The starting design is a 63-residue minibinder that lays its first helix across a sheet and neighboring loops of the target, a putative chorismate pyruvate-lyase from Methylopumilus. Its third helix and tail reach toward a target helix. All structures and outcomes here come from computation, and no binding has been measured.

Target sequence: MSWLLSPPVQGNKLSWLMEEGSLTERLKKEFDDVKVEVVYEGAYLLDKSFYMREVFLKSNDSPKVFARTLVKKEDLQEVWSSLKNLGDQSLATILFNSPEIKKISVFYKELFLDDSIFAHINALSPIHQKSLWARRSSWEKQGTYLELLEIFL

Starting binder: MSDEELLYDLIEEEEDTIKVLDPKAYEEKKEEFEELKESVKKYGVGSQPEEYQEVLKEFKERN

The two are predicted to dock like this:
Amino acid sequence: MSWLLSPPVQGNKLSWLMEEGSLTERLKKEFDDVKVEVVYEGAYLLDKSFYMREVFLKSNDSPKVFARTLVKKEDLQEVWSSLKNLGDQSLATILFNSPEIKKISVFYKELFLDDSIFAHINALSPIHQKSLWARRSSWEKQGTYLELLEIFL
Amino acid sequence: MSDEELLYDLIEEEEDTIKVLDPKAYEEKKEEFEELKESVKKYGVGSQPEEYQEVLKEFKERN
Repeated sequence: MSWLLSPPVQGNKLSWLMEEGSLTERLKKEFDDVKVEVVYEGAYLLDKSFYMREVFLKSNDSPKVFARTLVKKEDLQEVWSSLKNLGDQSLATILFNSPEIKKISVFYKELFLDDSIFAHINALSPIHQKSLWARRSSWEKQGTYLELLEIFL
Repeated sequence: MSDEELLYDLIEEEEDTIKVLDPKAYEEKKEEFEELKESVKKYGVGSQPEEYQEVLKEFKERN
């Protein structure tokens, strides 16, 4: 199934998928004890020239969102260097606090067990739903790019 | 999911990532990605370059 410009969903699910601000801040408004848990930082398996950071946004130890950030490793040295110092902080602190960062595109996809990313998340934290909605956004700073993948659990 | 299906999906993920993060590299490699995906479908995982066989192995070990 291909990535879509618009998610064919309604109601609360659509409201979350179409959130234009910080998902972490929205979670904090609606849930208790919201934390970022970093589960991976390092080279992207499929192309070691990319840096990958994977996190869960959790409420009371219950994962709500899985997020993956990708940038070229060479861009981590200057333009996206703030990622190196992020620690357990939300990526939103970078994306929404810098006026030179611009969202370029957003796409949506319903994921099933036969999607590799679904299988990956399931290995980290068991999934009980039949499917999950993902959004994939592209961000630009000074002619370089960052990809953010967010899966709603 | 078969090994072939999994590797095909991983190659598509790599292609999509490069298209976003390095569009110039994507334009130079896009036919190579198509050929690789077709080769996986026709000839399976064992006929692919060693680097892709290792990618599949490592993915399965992590997951």

Problem: What does D9Q do in the binder's first helix?

Solution: The predicted effect is positive. D9 hydrogen bonds to the target's S116 but sits near its negatively charged D115. Neutral glutamine keeps the S116 bonds and also reaches the target's D114 backbone, so relieved repulsion and extra reach probably both help. The edit is carried forward.

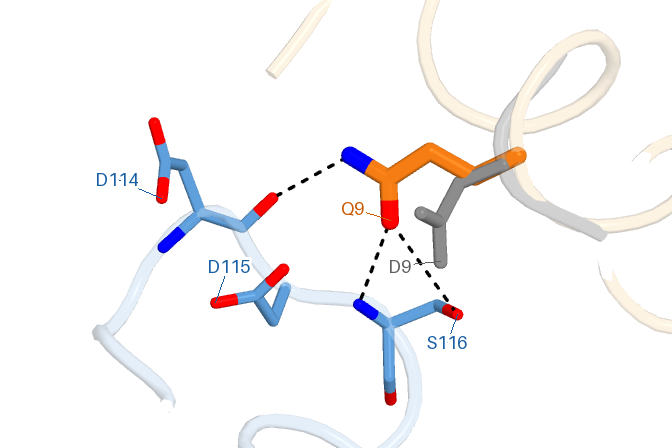
Binder edit D9Q beside target D114, D115 and S116, with the old side chain gray, the new one orange and target residues blue. Each close-up shows one of several predicted models, with close polar atoms joined by dashes; the description keeps to bonds found in a majority of the models.

Problem: How does L10F+D22W+P23L fare?

Solution: This candidate ranks far lower than the best design so far. The original residues touch the target's L46, K72 and Y145, respectively, with D22 forming a salt bridge. The candidate has no reliable modelled placement, so its contacts cannot identify a culprit.

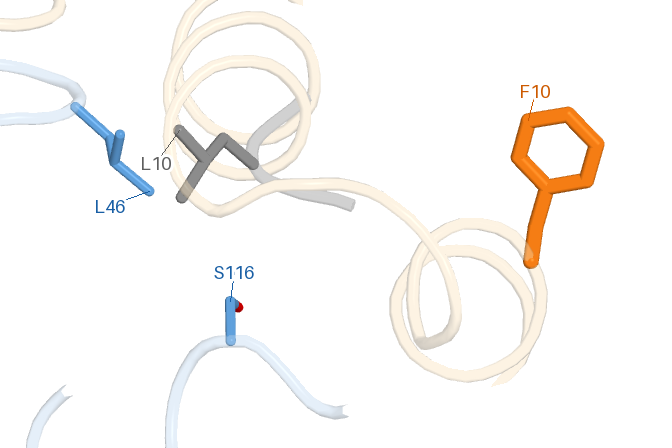
L10F near target L46 and S116, with the candidate overlaid on the earlier design's pose.

Problem: Can isoleucine stand in for leucine, as L10I?

Solution: The edit is predicted to be damaging. Both side chains meet the target's L46, so the contacts leave this unexplained. Isoleucine branches closer to the backbone, which may suit this helical site less well.

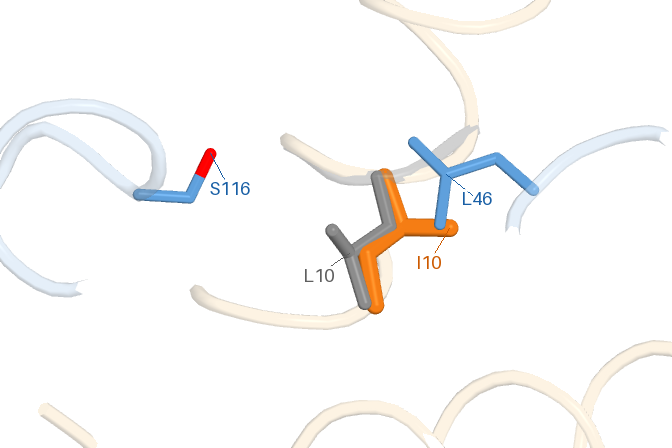
L10I beside target L46 and S116.

Problem: What about E13L+V20I+L21I, all in the first helix?

Solution: Together they are predicted to destabilize the complex greatly. L13 gives up a salt bridge to the target's R68 and a hydrogen bond to its Y44. I20 sits more snugly against the sheet, but I21 loses the target's Y145 and L146. Either set of losses could matter.

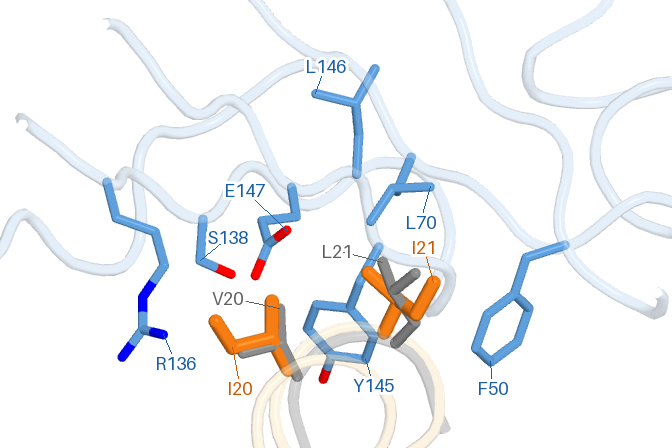
L21I and V20I among target F50, L70, R136, Y145, L146 and E147.

Problem: What follows from L6S+P23I+N63L?

Solution: The predicted effect is strongly negative. L6 only grazes the target, but replacing P23 removes a contact with the target's Y145. At the tail, leucine cannot make asparagine's hydrogen bond to the target's H120 and rests against its A119 instead. The individual costs are unknown.

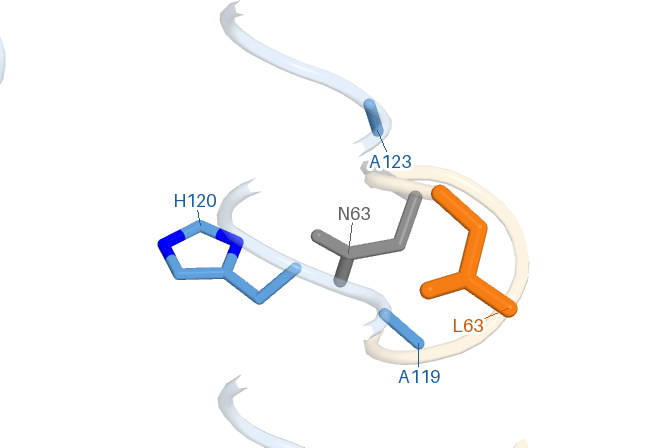
N63L near target A119, H120 and A123.

Problem: How does the binder respond to L10Y+N63M?

Solution: It ranks much lower. Y10 still touches the target's L46, while M63 loses H120 and merely brushes the target helix. The binder's E13 also loses target Y44 and R68, suggesting a disturbance beyond the edited sites.

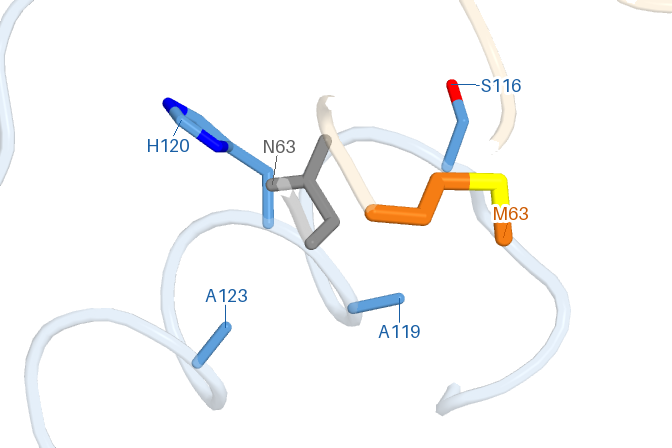
N63M near target S116, A119, H120 and A123.

Problem: What happens with Q9D+F59Y?

Solution: The pair is predicted to be damaging. Aspartate restores the charge conflict with the target's D115. In the third helix, Y59 keeps target L45 but trades snug contacts with S116 and H120 for a hydrogen bond to the S116 backbone. Undoing D9Q could explain the drop without any help from tyrosine.

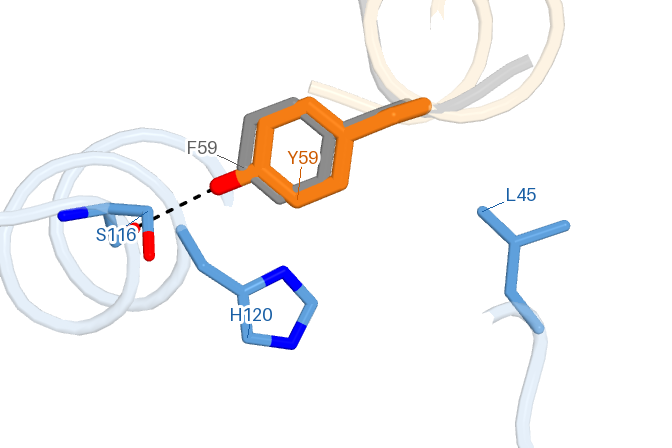
F59Y beside target L45, S116 and H120.

Problem: Does shortening an acid, with E14D, matter?

Solution: This candidate ranks lower. Either acid touches the target's L46 and lies near its negative D47, while the binder's T17 now loses a hydrogen bond to target Y44. Aspartate leaves the repulsion in place and generally favors helices less, which may explain the cost.

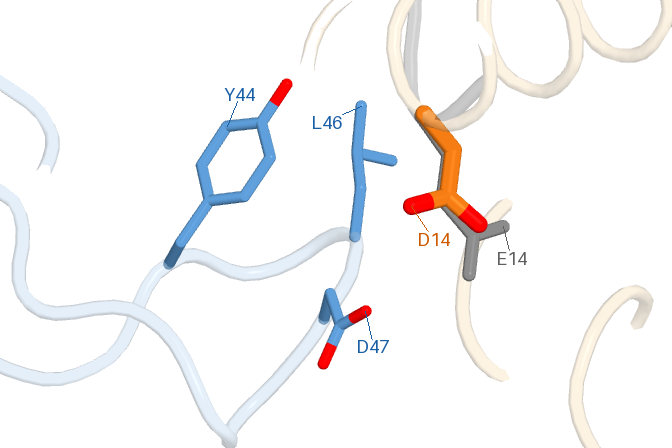
E14D beside target Y44, L46 and D47.

Problem: Where does D16N+N63S land?

Solution: The pair is predicted to be tolerated, with essentially no change. N16 gives up the salt bridge to the target's R136, while S63 still hydrogen bonds to its H120. That salt bridge looks dispensable, though the edits could offset each other. Neither is kept.

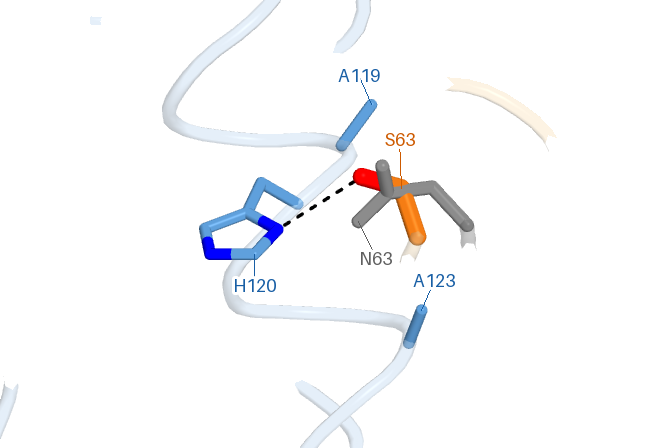
N63S near target A119, H120 and A123.

Problem: What comes of T17V+F59W?

Solution: These edits are predicted to stabilize the complex. Valine gives up threonine's hydrogen bond to the target's Y44 but nestles among its Y44, F50 and L70, a greasy patch that plausibly prefers a nonpolar partner. W59 holds target L45 and S116 while losing H120. Both edits are carried forward, with the credit undivided.

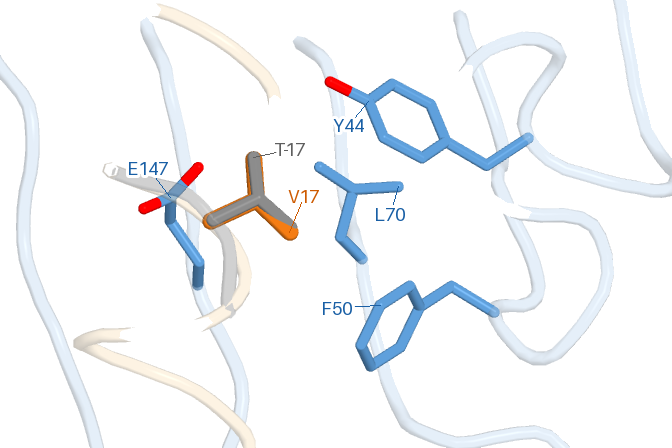
T17V among target Y44, F50, L70 and E147.

Problem: What does N63H do at the tail?

Solution: The ranking is about unchanged. Histidine, like asparagine, touches and hydrogen bonds to the target's H120, suggesting that several polar side chains can serve here. N63 stays.

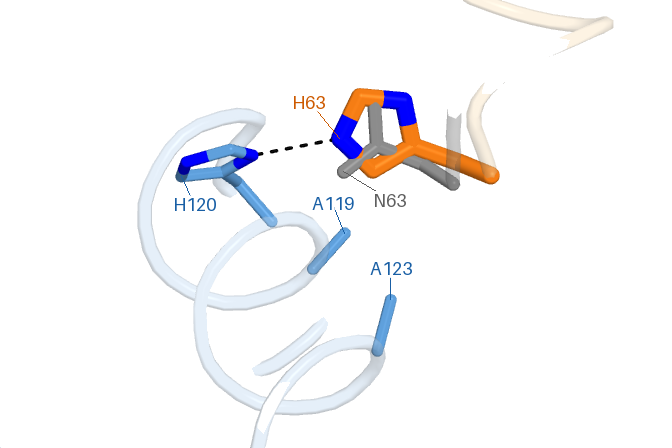
N63H near target A119, H120 and A123.

Problem: How does D16E+W59Y compare?

Solution: It ranks lower than the best design so far. E16 preserves the salt bridge to the target's R136. Y59 keeps target L45 but again swaps close contact with S116 for a backbone hydrogen bond. Tyrosine may fit less well, though it is never tested alone.

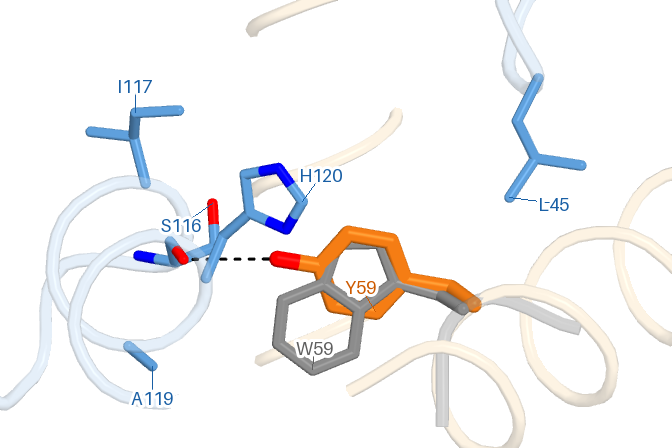
W59Y beside target L45, S116, I117, A119 and H120.

Problem: What does L10Y do by itself?

Solution: It is predicted to be very damaging. Tyrosine still meets the target's L46, but the binder's W59 loses target S116, and its R62 makes new polar contacts. The large ring may displace the third helix. Alongside L10I, this suggests a site sensitive to both size and shape.

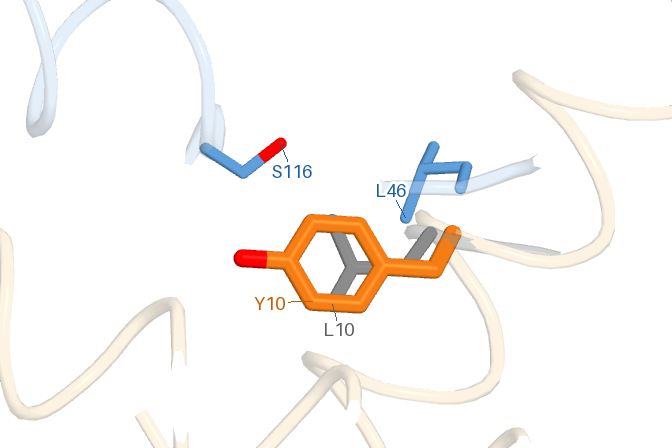
L10Y beside target L46 and S116.

Problem: What is the effect of Q9N+W59L?

Solution: The predicted effect is sharply negative. Neither smaller side chain keeps a lasting hold on the target. Q9's hydrogen bonds to target D114 and S116 disappear, as do W59's contacts with L45 and S116. New contacts from the binder's V55 apparently cannot compensate.

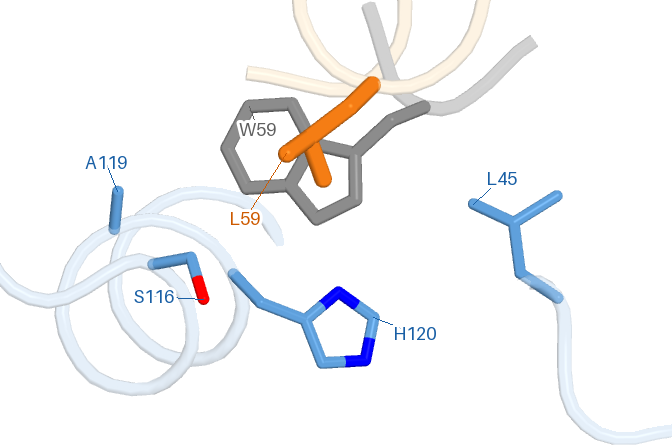
W59L near target L45, S116, A119 and H120.

Problem: How does Q9N+L10I+V20N turn out?

Solution: This candidate ranks far lower. N9 reaches the target's D114 backbone but loses S116, and I10, already unfavorable alone, still touches target L46. N20 gains a hydrogen bond to the target's E147, while the binder's L21 loses target V71. An added hydrogen bond does not ensure a better prediction.

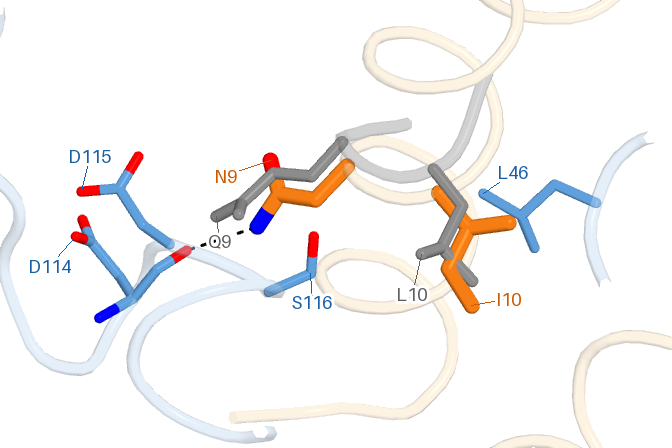
Q9N and L10I near target L46, D114, D115 and S116.

Problem: What does E14K+D16W+S39I bring?

Solution: The combination is predicted to be advantageous. K14 puts a positive charge beside the target's D47 and hydrogen bonds to its L46 backbone. W16 trades the salt bridge with target R136 for broad contact with W3, F107 and R136, plus a hydrogen bond to E147. The binder's E13 now pairs with R136, although it loses its bond to Y44 and sits near the negative E147.

Position 39, in the second helix, has no consistent target contact before or after. The interface changes point to K14 and W16, but no edit is isolated, and all three are kept.

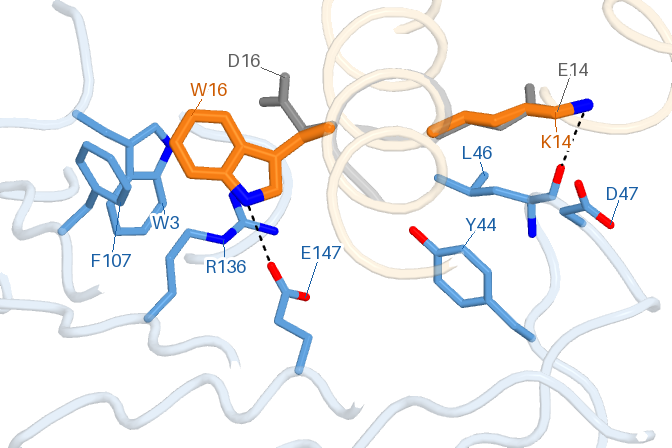
D16W and E14K among target W3, L46, D47, F107, R136 and E147.

The best design overall carries D9Q+E14K+D16W+T17V+S39I+F59W. It ranks far higher than the start, and its interface is predicted with confidence.

Final binder: MSDEELLYQLIEEKEWVIKVLDPKAYEEKKEEFEELKEIVKKYGVGSQPEEYQEVLKEWKERN

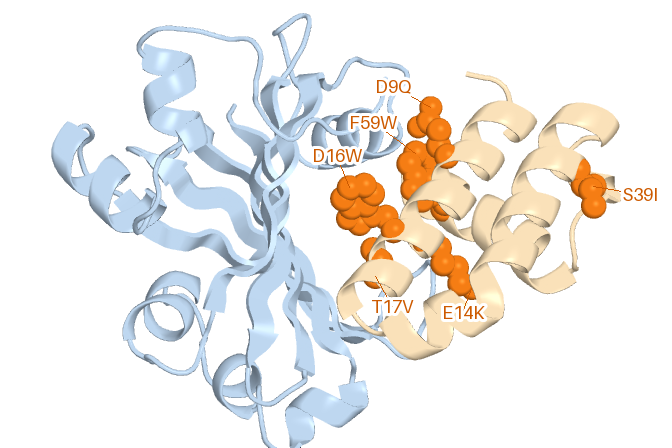
The whole final complex, with the target pale blue, the binder pale orange and side chains that differ from the start as orange spheres.

For this target, the predictions favor a nonpolar stripe along the binder's first helix: leucine at 10 against target L46, and V17, I18 and L21 over the patch around target F50 and L70. The best design adds tryptophans at 16, by target W3 and F107, and at 59, by target L45 and S116, though each arrives with other edits.

Around that core, the predictions favor a long, neutral hydrogen bonder at 9 and, less certainly, lysine at 14 facing target D47. Binder E13 and D22 meet the target's positive R68, R136 and K72, while P23 rests on its Y145. At 63, asparagine, histidine or serine can hydrogen bond to target H120.

The clearest things to avoid are aspartate at 9 or 14, beside the target's own acids, and isoleucine or tyrosine at 10. Asparagine at 9, tyrosine or leucine at 59 and greasy residues at 63 are also suspect, although they appear only in combinations.